An arginine-rich patch and the nanobody loops that meet it

An arginine on an exposed strand is an inviting feature for a binder: it offers a positive charge, hydrogen-bonding groups and a long greasy stem all at once. The target here, an ACT domain-containing protein from Raineyella (the sequence may be one domain of it), has such a residue, with more arginines on a neighboring helix. The binder is a nanobody, which reaches the site with three loops, CDR1, CDR2 and CDR3. Nobody has made or tested any of these proteins; every structure and every effect on binding described here is a computed prediction.

Target sequence: MTEQAADPSVPRSWVALVECLDQPGALMALASVFAERGVNFTSLATGALDGRPGAISLTFVATARQCQVLRRAAGRLTVVTSLVLRPFDHPGARAAGVVRMPPGIAFRPPAEVDVMWSGDSAAGQPVLVEGTLAAVAAVAAAAREAGALTIGTVISEVR

Starting nanobody, the first template: QVQLVESGGGSVQAGGSLRLSCAASGTTSDLFIAGWFRQAPGKEREGVAALNTINGRTYYADSVKGRFTVSLDNAKNTVYLQMNSLKPEDTALYYCAASDSFRSPWGLASNYDYWGQGTQVTVSA

This is the structural model for those sequences.
Amino acid sequence: MTEQAADPSVPRSWVALVECLDQPGALMALASVFAERGVNFTSLATGALDGRPGAISLTFVATARQCQVLRRAAGRLTVVTSLVLRPFDHPGARAAGVVRMPPGIAFRPPAEVDVMWSGDSAAGQPVLVEGTLAAVAAVAAAAREAGALTIGTVISEVR
Amino acid sequence: QVQLVESGGGSVQAGGSLRLSCAASGTTSDLFIAGWFRQAPGKEREGVAALNTINGRTYYADSVKGRFTVSLDNAKNTVYLQMNSLKPEDTALYYCAASDSFRSPWGLASNYDYWGQGTQVTVSA
Repeated sequence: MTEQAADPSVPRSWVALVECLDQPGALMALASVFAERGVNFTSLATGALDGRPGAISLTFVATARQCQVLRRAAGRLTVVTSLVLRPFDHPGARAAGVVRMPPGIAFRPPAEVDVMWSGDSAAGQPVLVEGTLAAVAAVAAAAREAGALTIGTVISEVR
Repeated sequence: QVQLVESGGGSVQAGGSLRLSCAASGTTSDLFIAGWFRQAPGKEREGVAALNTINGRTYYADSVKGRFTVSLDNAKNTVYLQMNSLKPEDTALYYCAASDSFRSPWGLASNYDYWGQGTQVTVSA
């Protein structure tokens, strides 16, 4: 049973998916909201390979009170056209990842982590994973411990 | 948890006006967007108007621009839809909707988490 409400003074992890107008300063404006309030990103990614602008995903650690302030400040930016913000472990936050291991080294997601995955790393294939953000993050951490050469992740959805 | 209760529906002749109210209760401090949808018999539910509760920006369906105005009374946690110059095609069941997230596009029903029960608006020729 996940705790419904955290103490607003206790830091926790958050995820946001932000869509912005196609403008050069949009990322800077969003980042400034966080910097002005002393909050660092734990991750930040922007852009799409198909050339479409505007999607920014980010994760950060903050208290619930800080998160409310950040939500309101980001929502005031004229460049922001969509903002969804959730606890990091929210089931509506989903991600995908790719793990590349050293030659001949086998890696599989830990059995207790609920992800869809494929790939035989011992045979030189990448290991591809998809699941909740929290589950994919757990796989990424396990891969790092196992000596992964590269780990790429993307936040695919925050509902 | 947020509950939404609409009021103000009724019957009016074409050219007339009505004002719909949507009273919000519960954990309303987290709301980001609130708005109005409508559904006529045999048709799909469509977005009518919405208001970003953070920055005050408003959105309207093309079919109602210039005739309808959405507004918010923060003190009463109430969203209004002022409907002027009503036409028979505005006849529908009107729903209040809200969400703690602002998702694009504003007029897509699946982007809203909370819904009222609806209030009927009937516009006679």

Residues are numbered sequentially along each chain, not by an antibody scheme. The strand arginine is the target's Arg86, at the end of a strand running through Ser82, Leu83 and Val84. The helix beside it carries Arg71, Arg72, Gly75 and Arg76. In the starting model, CDR3 lies along the strand, while CDR1 and CDR2 cover the helix. Each mutant below is compared with the template, the best design so far.

1. Problem: Can CDR1 swap its acidic and aromatic residues? The replacements are leucine in place of Asp30 and asparagine in place of Phe32. Asp30 hydrogen-bonds to the target's Gln68 and, through its backbone, to Arg71; Phe32 rests against Arg71, Gly75 and Leu83. Solution: The mutant is predicted to destabilize the complex, and the template stays. No reliable placement emerges, so new contacts cannot be read. A likely reason is mismatched polarity: leucine cannot replace aspartate's polar contact, and asparagine is a poor match for a greasy surface. The two effects are not separated.

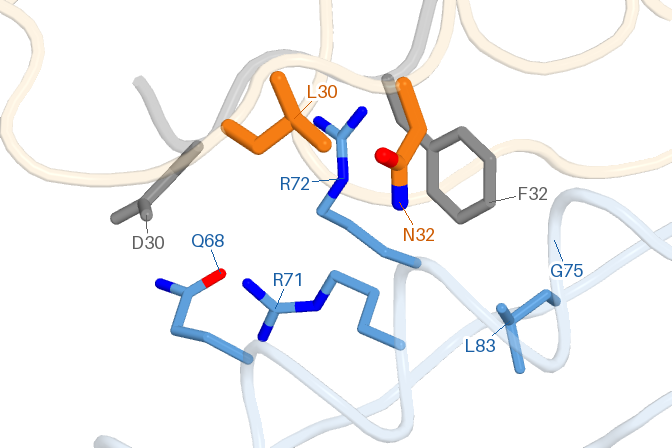
Close-up of leucine in place of Asp30 and asparagine in place of Phe32, with old side chains gray, new ones orange and the target's Gln68, Arg71, Arg72, Gly75 and Leu83 blue. Only one of the repeated predictions is pictured each time, with dashes for its possible hydrogen bonds; the discussion ignores those that don't recur across predictions.

2. Problem: Would a polar ring serve CDR2 better than an aliphatic chain? The replacement is histidine in place of Ile54, which lies against the target's Arg72. Solution: Predicted binding is reduced, so Ile54 remains. The model gives no trustworthy position for the histidine. Perhaps the ring, more polar than isoleucine and able to take on positive charge, suits an arginine neighbor less well.

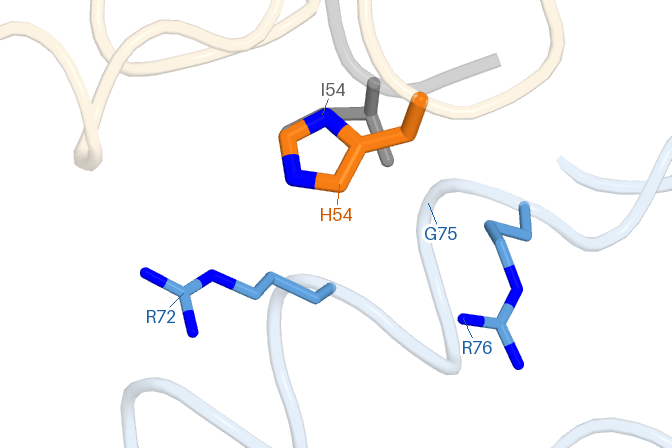
Close-up of histidine in place of Ile54, near the target's Arg72, Gly75 and Arg76.

3. Problem: Is there room for one more methyl group in CDR3? The replacement is threonine in place of Ser101, which sits against the target's Val84 and hydrogen-bonds to Arg86. Solution: The mutant underperforms the template in silico, and serine is kept. Threonine has the same hydroxyl group, so lost polarity is an unlikely culprit; its extra bulk may be. With no dependable pose, that remains a guess.

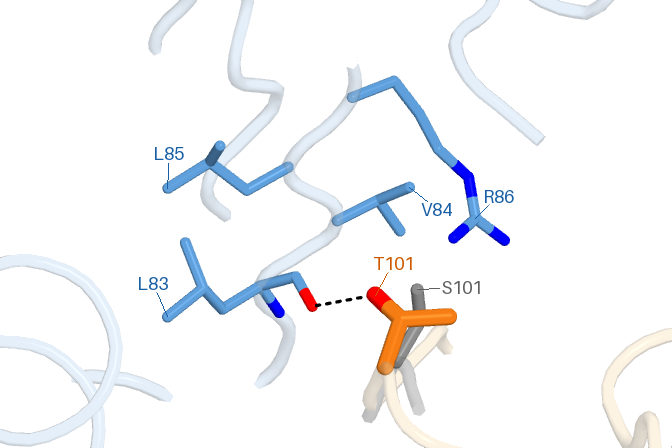
Close-up of threonine in place of Ser101, beside the target's Leu83, Val84, Leu85 and Arg86.

4. Problem: Can the middle of CDR3 be made smaller and stiffer? The replacements are proline in place of Phe102 and serine in place of Arg103. Phe102 rests on the target's Thr81 and makes backbone hydrogen bonds to Ser82 and Leu83. Arg103 lies against Val84 and bonds to the backbone of Arg159, but sits close to the like charges of Arg86 and Arg159. Solution: The predicted effect is negative, and neither replacement is carried forward. The modelled arrangement is too uncertain to list new contacts. Proline has a poorer capacity for backbone hydrogen bonds, which may matter at position 102, though the serine could also contribute.

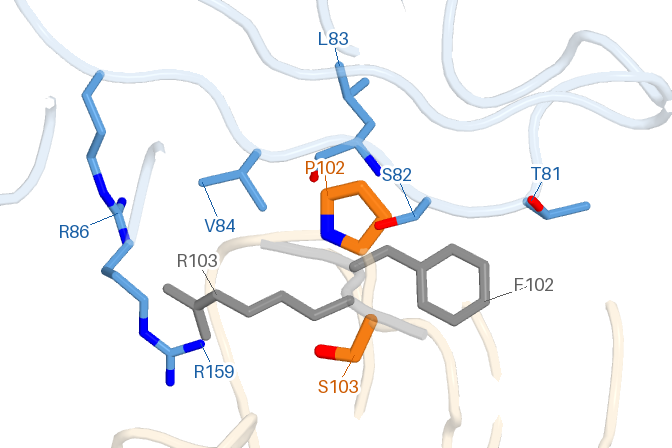
Close-up of proline in place of Phe102 and serine in place of Arg103, laid onto the earlier design's pose, with the target's Thr81, Ser82, Leu83, Val84, Arg86 and Arg159.

5. Problem: Does an aromatic residue help at the rim of CDR2? The replacement is tyrosine in place of Arg57, which only grazes the target's Thr78. Solution: Predicted binding is reduced, and Arg57 stays. So slight a contact does not explain the loss, and the tyrosine has no settled position that might.

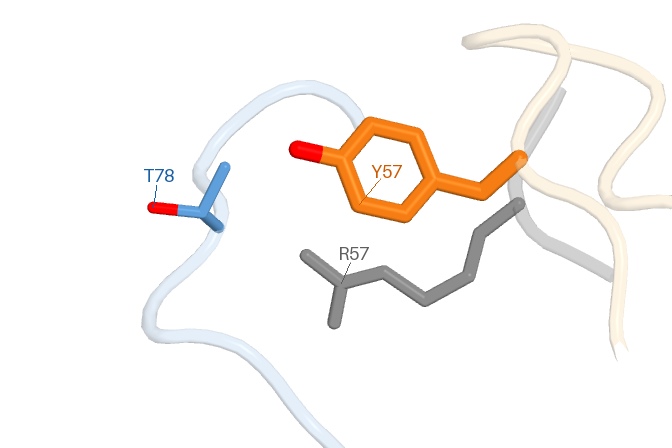
Close-up of tyrosine in place of Arg57, near the target's Thr78.

6. Problem: What happens when CDR2 loses some reach and CDR3 gains a negative charge? The replacements are serine in place of Asn55 and glutamate in place of Ser104. Asn55 hydrogen-bonds to the backbone of the target's Gly75; Ser104 lightly touches Glu19, Thr81 and Ser82. Solution: Predicted binding is essentially unchanged, and the template is retained. Ser55 now just brushes Gly75, and Glu104 sits near the like charge of the target's Glu19. Neither change looks helpful on paper, yet the contacts do not show why the total holds steady.

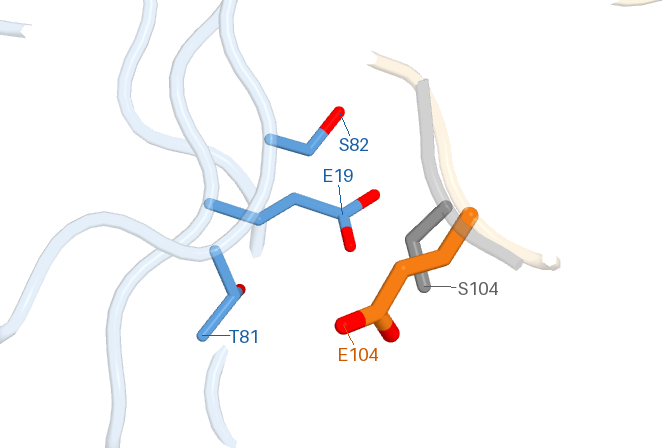
Close-up of glutamate in place of Ser104, near the target's Glu19, Thr81 and Ser82.

7. Problem: Can CDR3 do without its acid? The replacements are serine in place of Asp100 and leucine in place of Asn111. Asp100 forms a salt bridge with the target's Arg86 and a backbone hydrogen bond to Arg71; Asn111 has only a glancing contact with Arg159. Solution: The mutant is predicted to destabilize the complex, so both original residues stay. Its pose is not dependable. Serine has no charge with which to keep the salt bridge, a plausible cause, but the leucine came along and cannot be excluded.

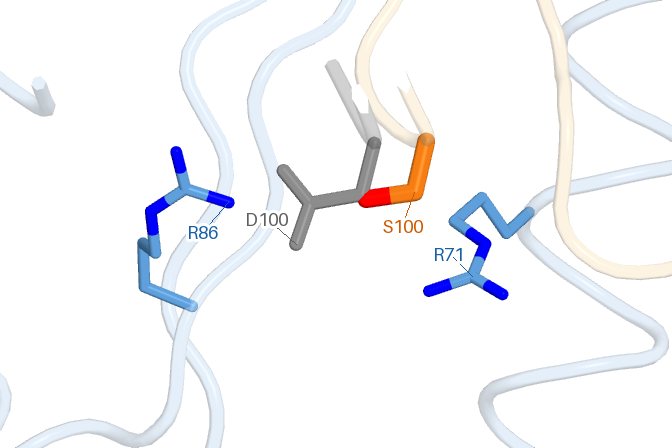
Close-up of serine in place of Asp100, near the target's Arg71 and Arg86.

8. Problem: Does position 102 need an aromatic ring? The replacement is isoleucine in place of Phe102, which rests on the target's Thr81 and pairs through its backbone with Ser82 and Leu83. Solution: The mutant outperforms the template in silico and becomes the new template. Ile102 keeps both backbone partners while giving up the contact with Thr81. Elsewhere, Ile54 now also lies against Arg76 and Ser104 bonds to the backbone of Thr81, while Arg103 loses its bond to Arg159. A smaller side chain may simply fit better beside the strand.

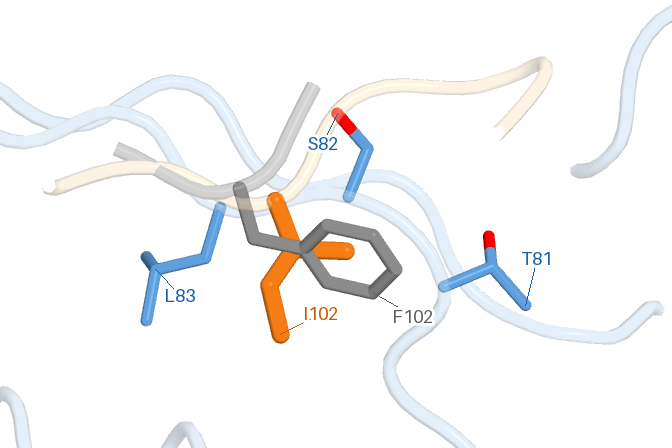
Close-up of isoleucine in place of Phe102, with the target's Thr81, Ser82 and Leu83.

9. Problem: Should the positive charge at position 103 go? The replacement is tyrosine in place of Arg103, which lies against the target's Val84 with its charge close to that of Arg86. Solution: Predicted binding is reduced, and Arg103 is kept. Removing a like charge near Arg86 might be expected to help, so the contacts do not explain this result. The tyrosine's placement is unresolved.

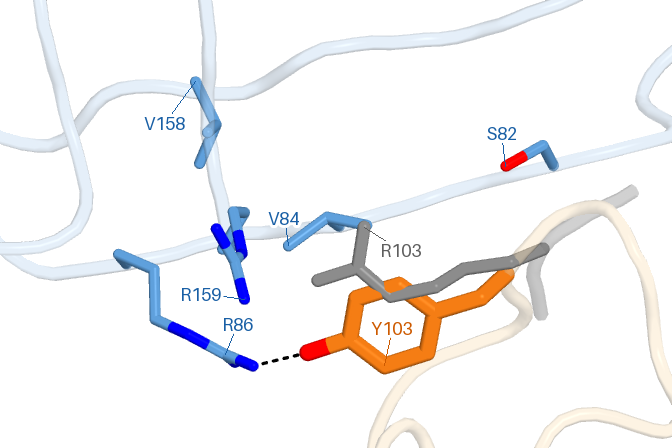
Close-up of tyrosine in place of Arg103, near the target's Ser82, Val84, Arg86, Val158 and Arg159.

10. Problem: Can a negative charge move from CDR3 to CDR2? The replacements are glutamate in place of Arg57 and asparagine in place of Asp100. Arg57 touches the target's Thr78 only lightly; Asp100 has its salt bridge with Arg86 and backbone bond to Arg71. Solution: The predicted effect is neutral, and neither replacement is adopted. Glu57 settles against Thr78, while Asn100 makes just slight contact with Arg71 and Arg86. Ile54 leaves Arg72, but Asn52 gains a hydrogen bond to the backbone of Gly75, Trp106 gains one to that of Thr81, and Ile102 reaches Ser82. These gains may offset the lost salt bridge.

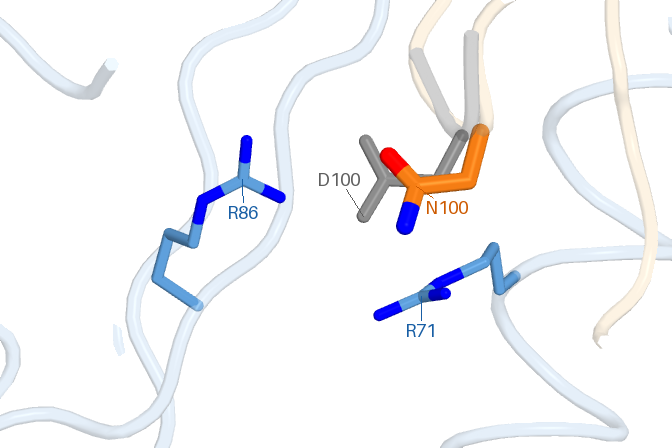
Close-up of asparagine in place of Asp100, near the target's Arg71 and Arg86.

11. Problem: What does reversing the charge in CDR1 do? The replacement is arginine in place of Asp30, which in this template forms a salt bridge with the target's Arg71 as well as a backbone hydrogen bond to it. Solution: The mutant is predicted to destabilize the complex strongly, and Asp30 stays. No credible pose is available, but charge offers a simple reading: an attraction to Arg71 gives way to repulsion, with Arg72 also nearby.

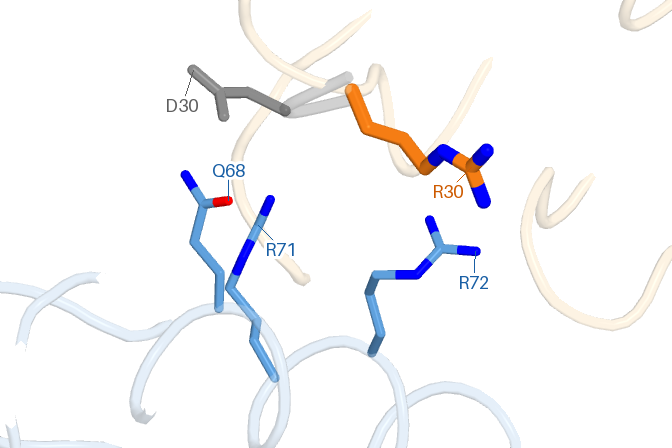
Close-up of arginine in place of Asp30, laid onto the earlier design's pose, near the target's Gln68, Arg71 and Arg72.

12. Problem: Does tyrosine at position 103 fare differently beside a changed CDR1? The replacements are leucine in place of Phe32 and tyrosine in place of Arg103. Phe32 rests against the target's Arg71 and Leu83; Arg103 lies on Val84, near the like charge of Arg86. Solution: Predicted binding is greatly improved, and both replacements enter the new template. Leu32 keeps the same two neighbors. Tyr103 stays on Val84 and hydrogen-bonds to Arg86. Ser29 now bonds to Gln68, Asn52 to the backbone of Gly75, and Ile102 touches Ser82; Asp30's backbone bond to Arg71 and Ser104's bond to Thr81 disappear. Trading a like charge for a hydrogen bond may help, but only as part of the account, since the same tyrosine fell short beside Phe32.

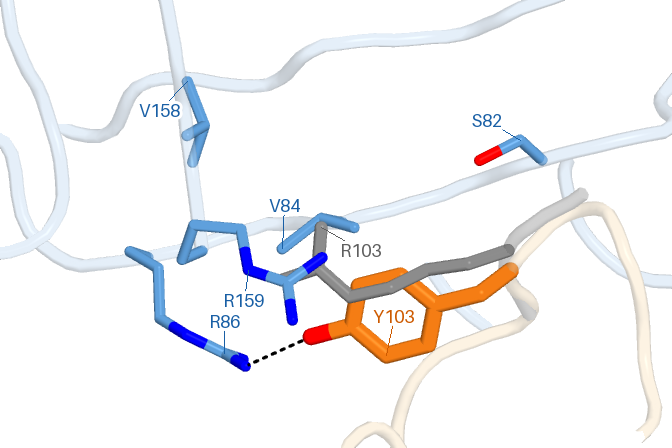
Close-up of tyrosine in place of Arg103, near the target's Ser82, Val84, Arg86, Val158 and Arg159.

13. Problem: Can CDR1 become more polar while CDR3 takes on another ring? The replacements are serine in place of Leu31 and tyrosine in place of Asp100. Leu31 has a faint contact with the target's Arg72; Asp100 holds its salt bridge with Arg86. Solution: The mutant falls far below the template in silico, which stands unchanged. The new side chains cannot be placed with confidence. Tyrosine lacks the negative charge that aspartate offers Arg86, a probable part of the loss, though the share due to Ser31 is unknown.

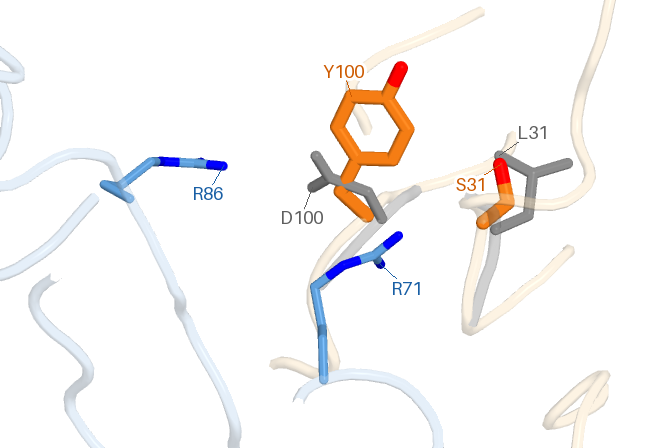
Close-up of serine in place of Leu31 and tyrosine in place of Asp100, near the target's Arg71 and Arg86.

14. Problem: Does the aromatic ring at position 102 suit the updated loops? The replacement is phenylalanine in place of Ile102, which touches the target's Ser82 and makes backbone hydrogen bonds to Ser82 and Leu83. Solution: Predicted binding is reduced, so isoleucine stays. Phe102 keeps the backbone bonds and lies against more of the target: Gly75, Val80, Thr81, Ser82 and Leu83. Yet Tyr103 loses its hydrogen bond to Arg86. The larger ring may gain surface at its neighbor's expense.

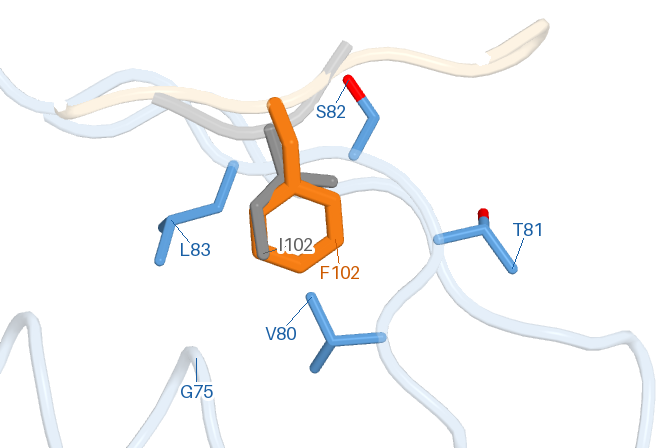
Close-up of phenylalanine in place of Ile102, with the target's Gly75, Val80, Thr81, Ser82 and Leu83.

15. Problem: How much does the acid at position 100 matter on its own? The replacement is serine in place of Asp100, which forms a salt bridge with the target's Arg86. Solution: The mutant is predicted to destabilize the complex, and Asp100 is retained. Ser100 merely skims Arg71. Ser29 also loses its bond to Gln68, and Ile54 its contact with Arg72. The missing charge is the likeliest cause, since serine cannot form a salt bridge.

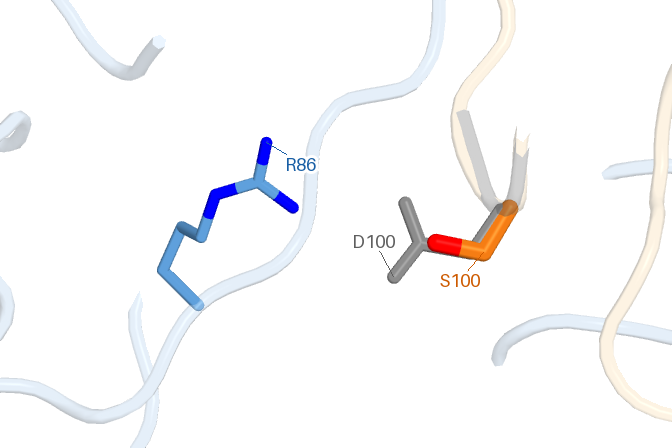
Close-up of serine in place of Asp100, near the target's Arg86.

16. Problem: Can an acid in CDR1 make up for one removed from CDR3? The replacements are aspartate in place of Ser29 and asparagine in place of Asp100. Ser29 hydrogen-bonds to the target's Gln68 and, through its backbone, to Arg72; Asp100 has its salt bridge with Arg86. Solution: The predicted effect is negative, and the template does not change. Asp29 keeps only the backbone bond to Arg72, Asn100 has weak contact with Arg71 and Arg86, and Ile54 no longer reaches Arg72. The new acid apparently finds no salt bridge to replace the lost one.

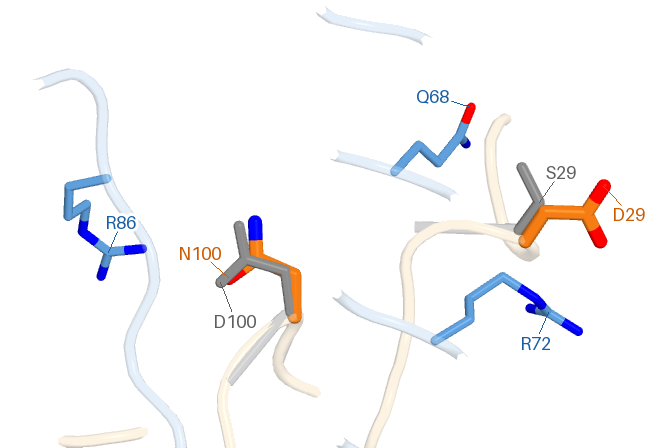
Close-up of aspartate in place of Ser29 and asparagine in place of Asp100, near the target's Gln68, Arg72 and Arg86.

17. Problem: Do small aliphatic adjustments help CDR1 and CDR2? The replacements are isoleucine in place of Thr28 and valine in place of Ile54. Thr28 has no steady contact with the target; Ile54 lies against Arg72 and Arg76. Solution: Predicted binding is improved, and both replacements join the template. Ile28 still makes no steady contact, and Val54 keeps only Arg76. Asp30 gains a salt bridge with Arg72, while Ser29 loses its bond to Gln68. Shorter valine may leave Arg72 freer to meet Asp30, but the role of Ile28 is not isolated.

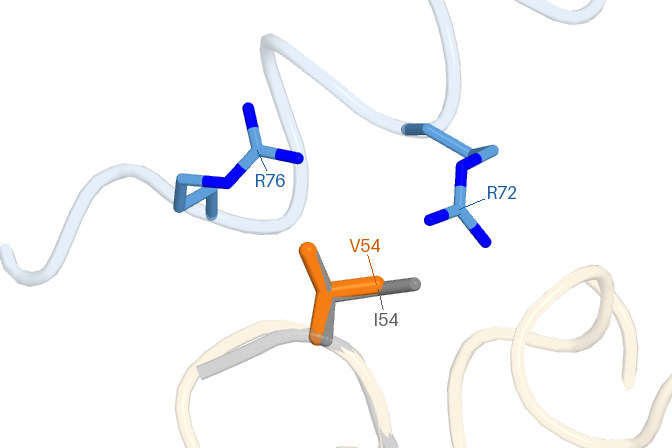
Close-up of valine in place of Ile54, near the target's Arg72 and Arg76.

18. Problem: Is there space for two more aromatic rings? The replacements are phenylalanine in place of Leu32 and tyrosine in place of Ser101. Leu32 rests against the target's Arg71 and Leu83; Ser101 sits on Val84 and hydrogen-bonds to Arg86. Solution: The mutant is predicted to destabilize the complex severely, and the template holds. Its pose is too uncertain to interpret. Crowding is a reasonable suspicion, as both side chains grow, but their effects cannot be told apart.

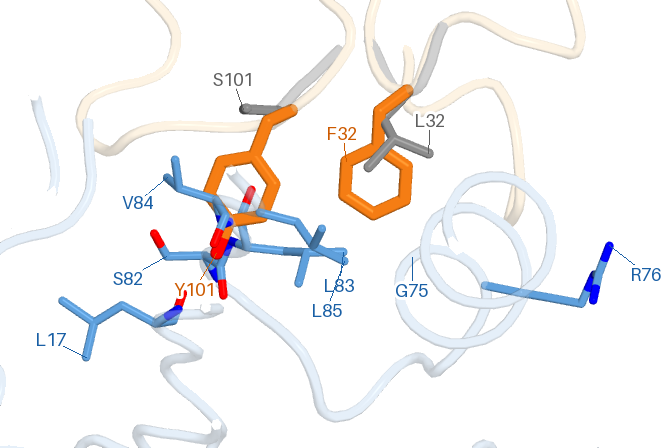
Close-up of phenylalanine in place of Leu32 and tyrosine in place of Ser101, laid onto the earlier design's pose, near the target's Leu17, Gly75, Arg76, Ser82, Leu83, Val84 and Leu85.

The best design is therefore the template from mutant 17. It carries five replacements relative to the start: isoleucine in place of Thr28, leucine in place of Phe32, valine in place of Ile54, isoleucine in place of Phe102 and tyrosine in place of Arg103. Its predicted binding is far better than that of the starting nanobody.

Final nanobody: QVQLVESGGGSVQAGGSLRLSCAASGTISDLLIAGWFRQAPGKEREGVAALNTVNGRTYYADSVKGRFTVSLDNAKNTVYLQMNSLKPEDTALYYCAASDSIYSPWGLASNYDYWGQGTQVTVSA

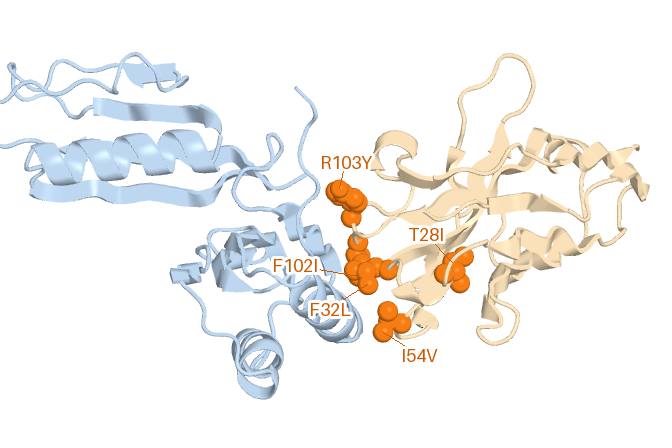
The whole final complex, with the target pale blue, the nanobody pale orange and the side chains that differ from the start shown as orange spheres.

What this target wants from a binder

The predictions favor a CDR3 that runs along the target's strand at Ser82 and Leu83, with isoleucine at position 102. This is the clearest lesson: replacing phenylalanine with isoleucine helps, and the reverse replacement hurts, even though the ring touches more of the target.

Around the arginines, they favor acids. Aspartate at position 100 pairs with the target's Arg86, and serine there is worse on its own; no replacement tried at this position brings a gain, although asparagine is tolerated alongside Glu57. At position 30, aspartate faces Arg71 and Arg72, and a positive charge is the thing to avoid.

Position 101 favors a small serine: threonine alone is worse, and tyrosine fails badly in company with Phe32. Position 54 favors a compact aliphatic residue over histidine, though valine's advantage is not separated from that of Ile28.

Positions 32 and 103 are best considered together. Leucine and tyrosine are strongly favored as a pair, but tyrosine beside Phe32 is not, and leucine alone is untested. A good residue here depends on its neighbors, so a replacement that fails in one template can merit another try in the next.